# Changing a minibinder against TATA-box-binding protein

The target is TATA-box-binding protein from Saprolegniaceae.

Target sequence: MTKTTEAMAARPMTIANVVGSFTLGVKIDLKTLVLQARNVAFNPRRFSGASMRMRDPKATGVFFASGKVLVVGAESEELLTVAANRFVSIVQKIGYPDAALHYLLVHNITGSGALGFRIRLEGLHNEHYRFCTYEPELFHGLYYRMVEPKVCFIIFITGTVTACGATSWDDVLEGFEKLRPTLQKYELRSL

Starting binder: MSRYELAKMNFQEAIDFFIEYAKDRGFSLADILSLVQEFFKERGFSDDEITEALGRVYESLEQ

The predicted pose of the binder on its target:
Amino acid sequence: MTKTTEAMAARPMTIANVVGSFTLGVKIDLKTLVLQARNVAFNPRRFSGASMRMRDPKATGVFFASGKVLVVGAESEELLTVAANRFVSIVQKIGYPDAALHYLLVHNITGSGALGFRIRLEGLHNEHYRFCTYEPELFHGLYYRMVEPKVCFIIFITGTVTACGATSWDDVLEGFEKLRPTLQKYELRSL
Amino acid sequence: MSRYELAKMNFQEAIDFFIEYAKDRGFSLADILSLVQEFFKERGFSDDEITEALGRVYESLEQ
Repeated sequence: MTKTTEAMAARPMTIANVVGSFTLGVKIDLKTLVLQARNVAFNPRRFSGASMRMRDPKATGVFFASGKVLVVGAESEELLTVAANRFVSIVQKIGYPDAALHYLLVHNITGSGALGFRIRLEGLHNEHYRFCTYEPELFHGLYYRMVEPKVCFIIFITGTVTACGATSWDDVLEGFEKLRPTLQKYELRSL
Repeated sequence: MSRYELAKMNFQEAIDFFIEYAKDRGFSLADILSLVQEFFKERGFSDDEITEALGRVYESLEQ
């Protein structure tokens, strides 16, 4: 698809997605899950996990027969925990009363924001080669690994920035503000 | 590359490629999950497809 690339309007960094995991502590039959719970998709010929979509709180659980569950799409760490507990409750009710919430772990907090100007990604990569990964033939975003604070950013030509790999929201906010003046040097101006 | 072409020919291969690509560059699981999510989002994959991709990455790296 061929489009004129425009800068996205500036906006502050906000939480976009929280990914976490837990274990039920029991093995489960995914066919039972499909038959007895709502909003479950499972095609074992394609993928070993069964996905269950929850609307309140918003989250999707990917269930494995081992009892491991990956939770994606949560809107905060607090809501991840709420979703995890509700997934456990559902599993308990369909025939696994010993299921429980074990080892809940937050893997990733994804932030999203925009700088408000376009970025010369090749220029940024050329000067910061050791800390950037940029392969535009494969993926249009530039992966920028900031050392202090330790945060990774995915930067697009539109000025859109995705924060990832952080364990502290304060680190994301600090990193984004450090990133802004660095990226200003590579502003792609209309001629 | 079009979303149709990628989904048709390379869904599993794209996932496997990104796992190896990220491992070769020292990315953590959190980084890999984010990169896969952004890659599939850029290509126009649905939330369901992205969820499956994240599940496959998680299973592959946590096993």

All structures and binding changes described here are computer predictions, not laboratory measurements.

## Ala30Ser

What does a hydroxyl add at this position in the binder's helix 3? The predicted effect is neutral. Alanine rests against target Asn108, while serine hydrogen-bonds to it and to the backbone of His107. Extra hydrogen bonds need not help, perhaps because polar groups must first shed water. The starting design remains the incumbent, the best so far.

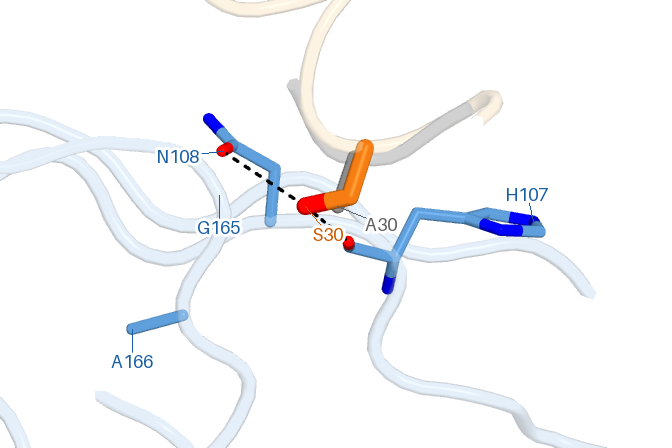
Ala30Ser near target His107 and Asn108, with the old side chain gray, the new one orange and target residues blue. In every panel, a dashed line is a polar contact in that particular model; only those that persist from model to model count as bonds in the text.

## Leu29Lys + Glu42Asn

How do these two helix 3 changes fare? They are predicted to be tolerated, without displacing the incumbent. Lys29 gives up leucine's contact with target His107. Asn42 stays against target Phe139 but loses glutamate's hydrogen bonds to His140, suggesting that these are dispensable.

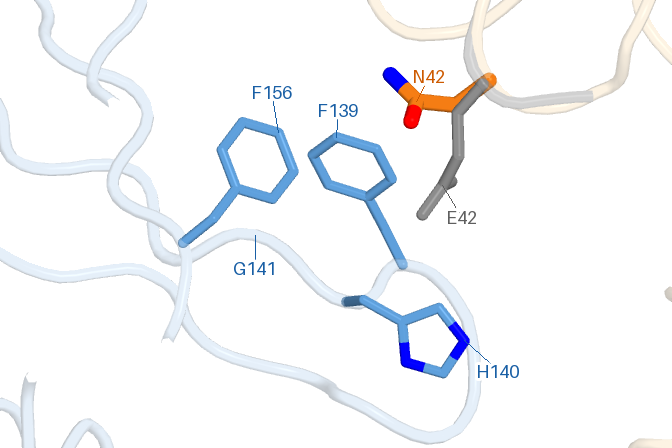
Glu42Asn beside target Phe139 and His140.

## Phe39Trp

What about a larger ring in helix 3? The mutant ties with the incumbent in silico and is not kept. Tryptophan still lies against target Phe139 and hydrogen-bonds to the backbone of Leu138, but binder Arg43 loses its own bond there, so the two may cancel.

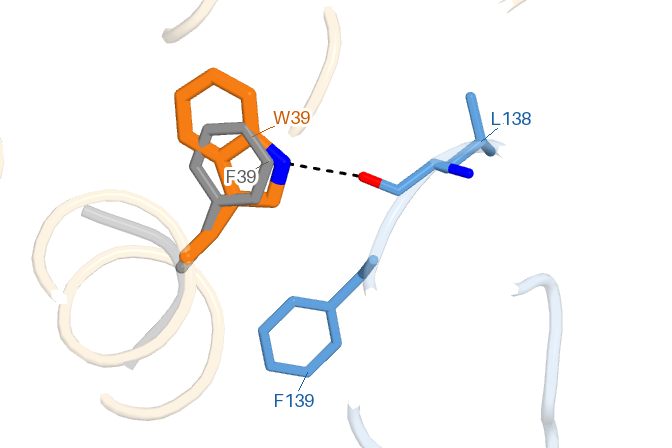
Phe39Trp with target Leu138 and Phe139.

## Leu35Phe + Glu42His

What happens when helix 3 gains two rings? Predicted binding is about the same, and the incumbent stays. Leu35 only grazes target Phe139 and Ile154, and phenylalanine finds no lasting partner. His42 loses the bonds to target His140. The binder's Tyr21 and Arg25 also let go of target Glu135, and the contacts do not explain why this costs so little.

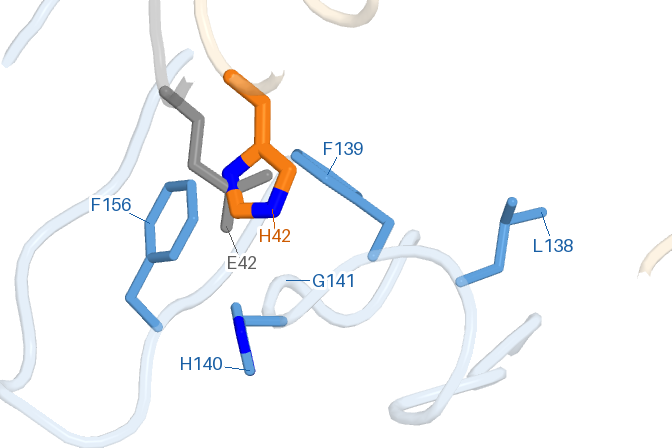
Glu42His near target Phe139 and His140.

## Phe17Tyr + Ser34Asp

How does a hydroxyl in helix 2 combine with an acid in helix 3? This mutant underperforms in silico. Tyr17 touches target Leu138 as phenylalanine does, and Asp34 keeps serine's hydrogen bond to target Asn108 while adding one to Thr110. Burying a charge may be costly, but neither change is tested alone.

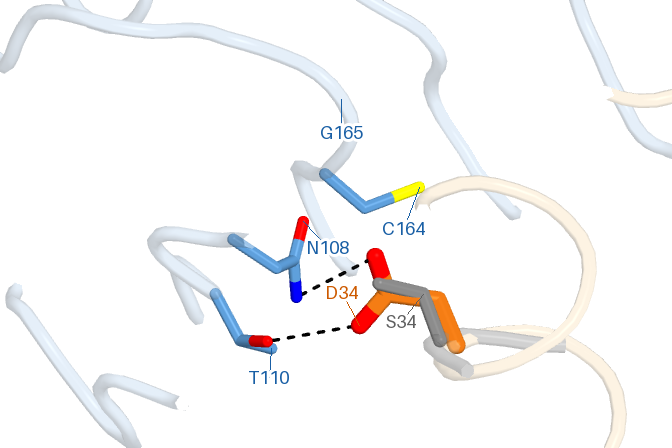
Ser34Asp among target Asn108, Thr110 and Cys164.

## Arg25Gly

What if this helix 2 side chain is removed? The mutant is predicted to bind worse. Arg25 forms a salt bridge with target Glu135 and a backbone hydrogen bond to Arg145. Both disappear, as does binder Tyr21's contact with Glu135. The lost charge pairing probably matters, and glycine may also loosen the helix.

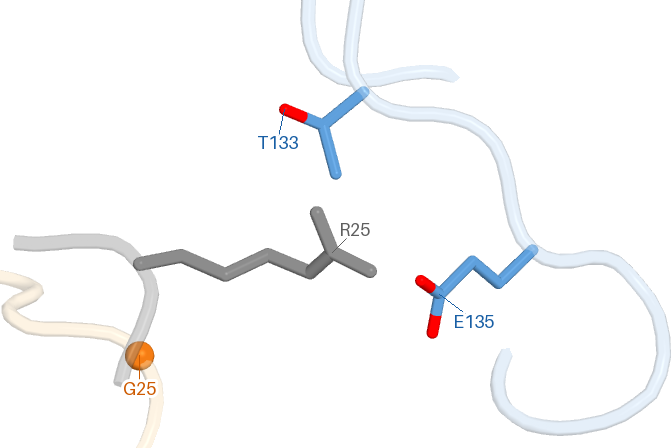
Arg25Gly near target Thr133 and Glu135.

## Phe18Ser + Arg25Trp

What comes of removing one ring from helix 2 and adding another? The predicted effect is negative. Position 18 has no stable target contact with either side chain. Trp25 leans on target Thr133 but cannot pair with the charge of Glu135. That loss is a plausible cause, though Ser18 could also weaken the binder's fold.

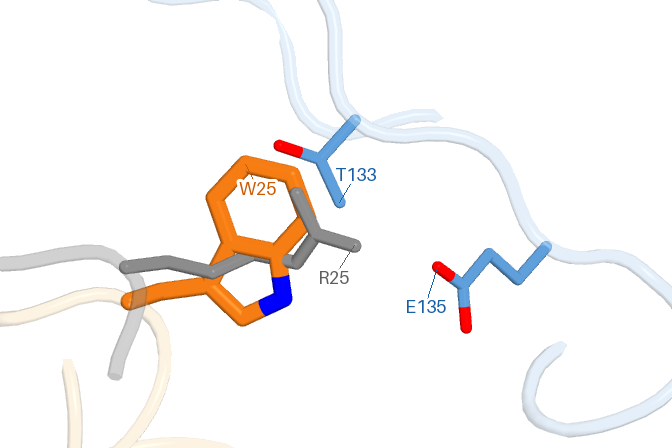
Arg25Trp beside target Thr133 and Glu135.

## Phe39Gln

How does an amide serve in place of this helix 3 ring? The mutant outperforms the incumbent in silico and replaces it. Glutamine lies against target Phe139 just as phenylalanine does, so the local contact does not explain the gain. Elsewhere, binder Met1 reaches target Leu138 and binder Arg3 bonds to the backbone of Pro136 and Glu137, while binder Asp31 loses its bond to target Tyr143. The binder's N-terminus may settle better against this target loop.

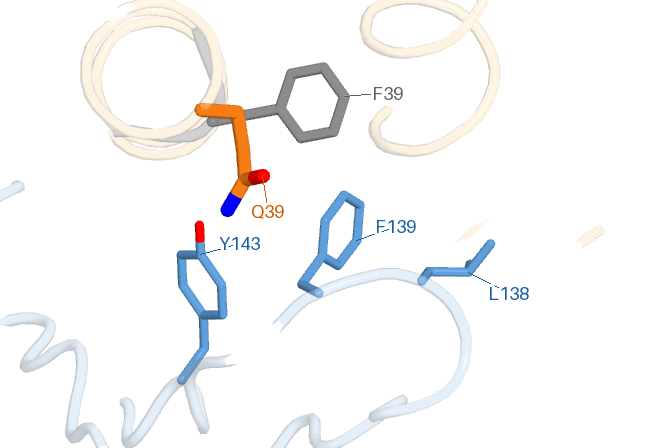
Phe39Gln with target Leu138, Phe139 and Tyr143.

## Arg25Gln + Gln63Asn

With Gln39 carried forward, what do amides do in helix 2 and at the C-terminus? The pair is predicted to be damaging. Gln25 loses the salt bridge to target Glu135, and Asn63 loses a faint touch on target Lys68. The salt bridge is the likelier cause, given the other replacements of Arg25.

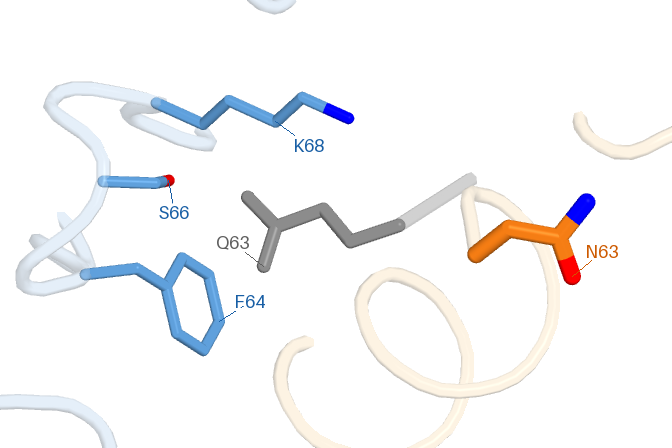
Gln63Asn near target Phe64 and Lys68.

## Glu38Gln + Glu42Phe

Does it matter if helix 3 sheds two acids? Predicted binding hardly moves, so the incumbent stands. Gln38 stays on target Ile154 but leaves Thr162. Phe42 trades a hydrogen bond to target His140 for packing against Phe139, His140 and Phe156. Position 42 appears to accept quite different chemistries.

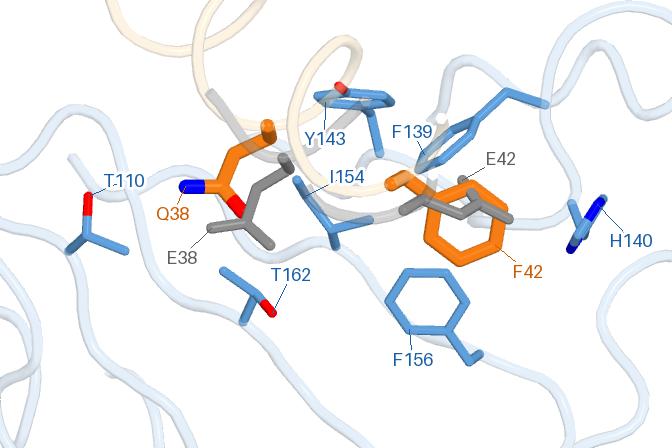
Glu38Gln and Glu42Phe near target Phe139, His140, Ile154 and Phe156.

## Arg3Tyr + Gln39Asn

What follows from a ring in helix 1 and a shorter amide in helix 3? The mutant is predicted to bind far worse. Tyr3 keeps arginine's bonds to target Glu137 and His140 but loses the one to the Pro136 backbone. Asn39 still touches target Phe139, while binder Tyr21 leaves Glu135 and Phe139. A weaker hold on this loop may be responsible, though the two changes cannot be separated.

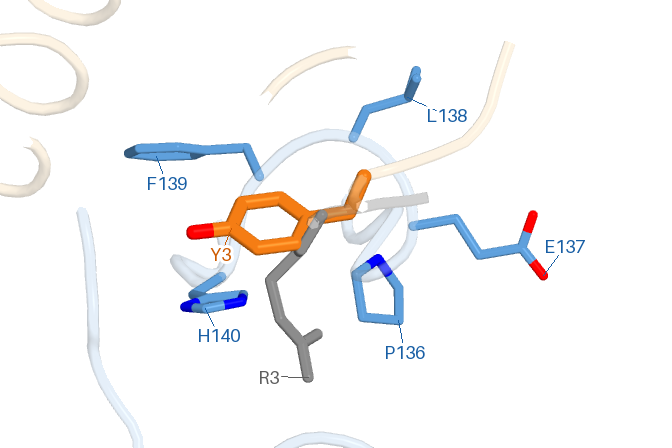
Arg3Tyr along the target loop from Pro136 to His140.

## Glu52Leu + Leu54Ser

What if helix 4 gains one leucine and loses another? The predicted effect is strongly negative. Leu52 retains contact with target Phe47 but forfeits glutamate's salt bridge to Arg46. Ser54 only skims target Val72, where leucine packs. Either the lost charge pair or the lost nonpolar contact could account for the drop.

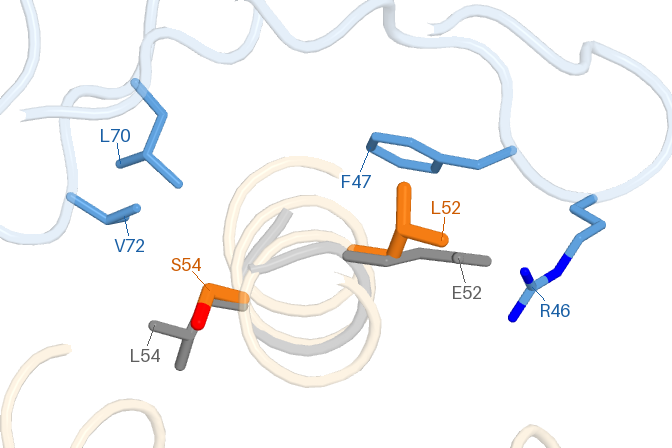
Glu52Leu and Leu54Ser with target Arg46, Phe47, Leu70 and Val72.

## Ser2Gly + Arg56Glu

How does an N-terminal glycine fare alongside a charge reversal in helix 4? The mutant underperforms in silico. Position 2 only brushes target Glu137 and Leu138 either way. Arg56 sits near the like-charged target Arg46, so glutamate might look attractive. Yet Glu56 gains no salt bridge and loses arginine's hydrogen bond to the Arg46 backbone, which may matter more than the repulsion.

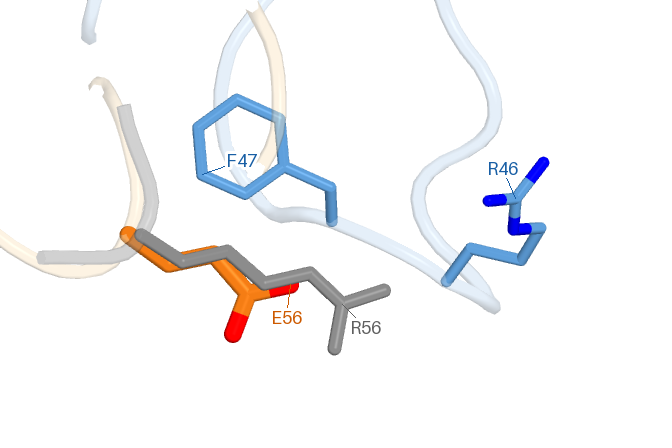
Arg56Glu beside target Arg46 and Phe47.

## Asp31Leu + Gly55Ala

What do nonpolar side chains bring to helices 3 and 4? The pair is predicted to be advantageous, and this mutant becomes the incumbent. Leu31 packs against target Arg145 and Cys152, which aspartate hardly reaches. Ala55 likewise turns glycine's marginal contact with target Phe47 and Val62 into packing. Both plausibly fill gaps, and alanine favors a helix, but neither can be credited alone.

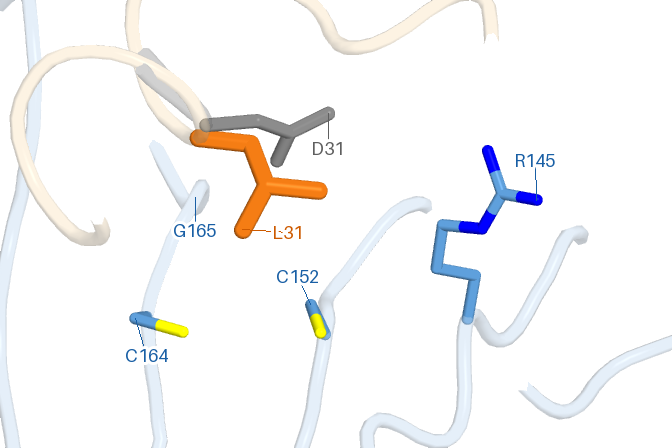
Asp31Leu among target Arg145, Cys152 and Cys164.

## Tyr21Asn + Leu33Tyr

With Leu31 and Ala55 in place, what if helix 2 loses a tyrosine and helix 3 gains one? Predicted binding is worse. Tyr21 hydrogen-bonds to target Glu135 and lies against Leu138 and Phe139. Asparagine holds none of these, and binder Arg25 loses its salt bridge too. Tyr33 packs more fully than leucine against target Val19 and His107, apparently without compensating.

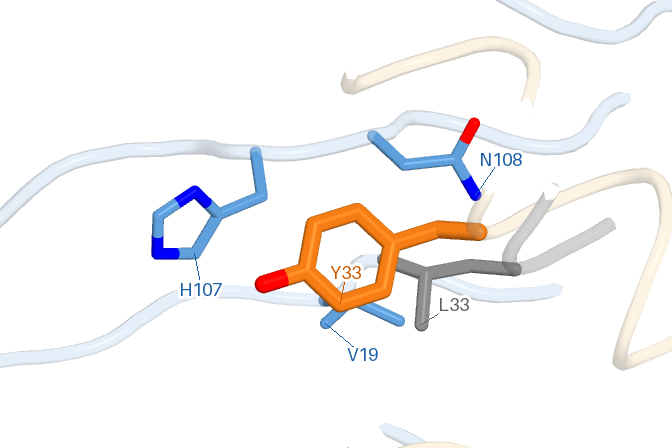
Leu33Tyr with target Val19, His107 and Asn108.

## Ser34Gly

What does removing this small helix 3 side chain do? The change is predicted to be tolerated, and the incumbent is unchanged. Serine hydrogen-bonds to target Asn108 and rests on Cys164, whereas glycine scarcely meets either. The bond therefore seems to contribute little.

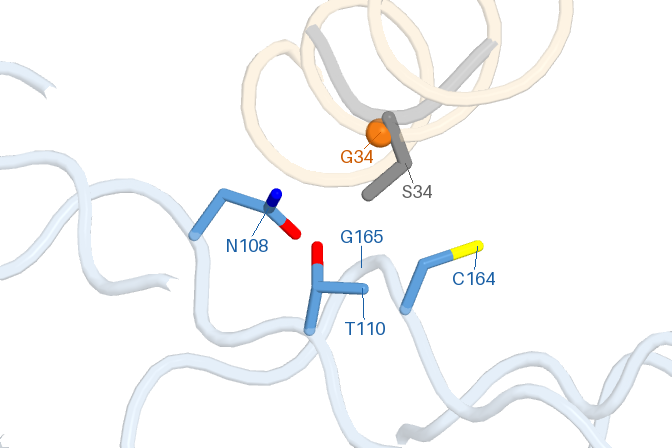
Ser34Gly near target Asn108 and Cys164.

## Tyr21Lys + Arg56Trp

How do lysine in helix 2 and tryptophan in helix 4 fare together? The mutant underperforms by a wide margin in silico. Lys21 might be expected to pair with target Glu135, but it makes no lasting contact and loses tyrosine's packing. Trp56 keeps target Phe47 but drops the bond to the Arg46 backbone. Both losses echo earlier mutants, and either may contribute.

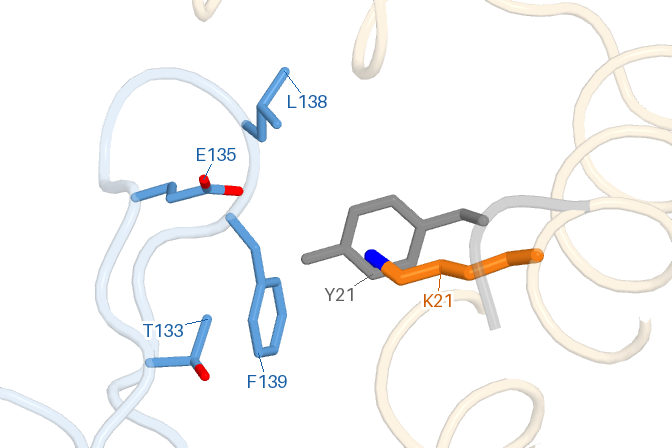
Tyr21Lys near target Glu135, Leu138 and Phe139.

## What this target wants from a binder

The best design carries Asp31Leu + Phe39Gln + Gly55Ala. It is predicted to bind far better than the starting design, with a confidently modelled interface.

Final binder: MSRYELAKMNFQEAIDFFIEYAKDRGFSLALILSLVQEQFKERGFSDDEITEALARVYESLEQ

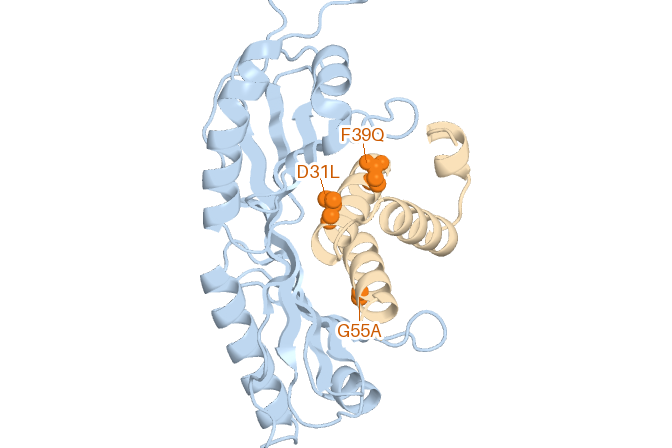
The final complex, with the target pale blue, the binder pale orange and the changed side chains as orange spheres.

Along the target loop from Glu135 to His140, the predictions favor a positive Arg25 paired with Glu135, an aromatic, hydrogen-bonding Tyr21, and Gln39 against Phe139, with Arg3 reaching the loop's backbone. Around target Arg46 and Phe47, they favor an acidic Glu52 and a hydrogen-bonding Arg56. On the target's strands, they favor nonpolar side chains: Leu31 against Cys152, Leu54 against Val72 and a small Ala55 against Val62. Of these preferences, only Arg25 and Gln39 are supported by single changes.

Binder positions 30, 34 and 42 look more forgiving, although an acid at 34 is suspect. The predictions argue against giving up Tyr21, Arg25 or Arg56, and against assuming that an extra hydrogen bond, a larger ring or an opposite charge will help by itself.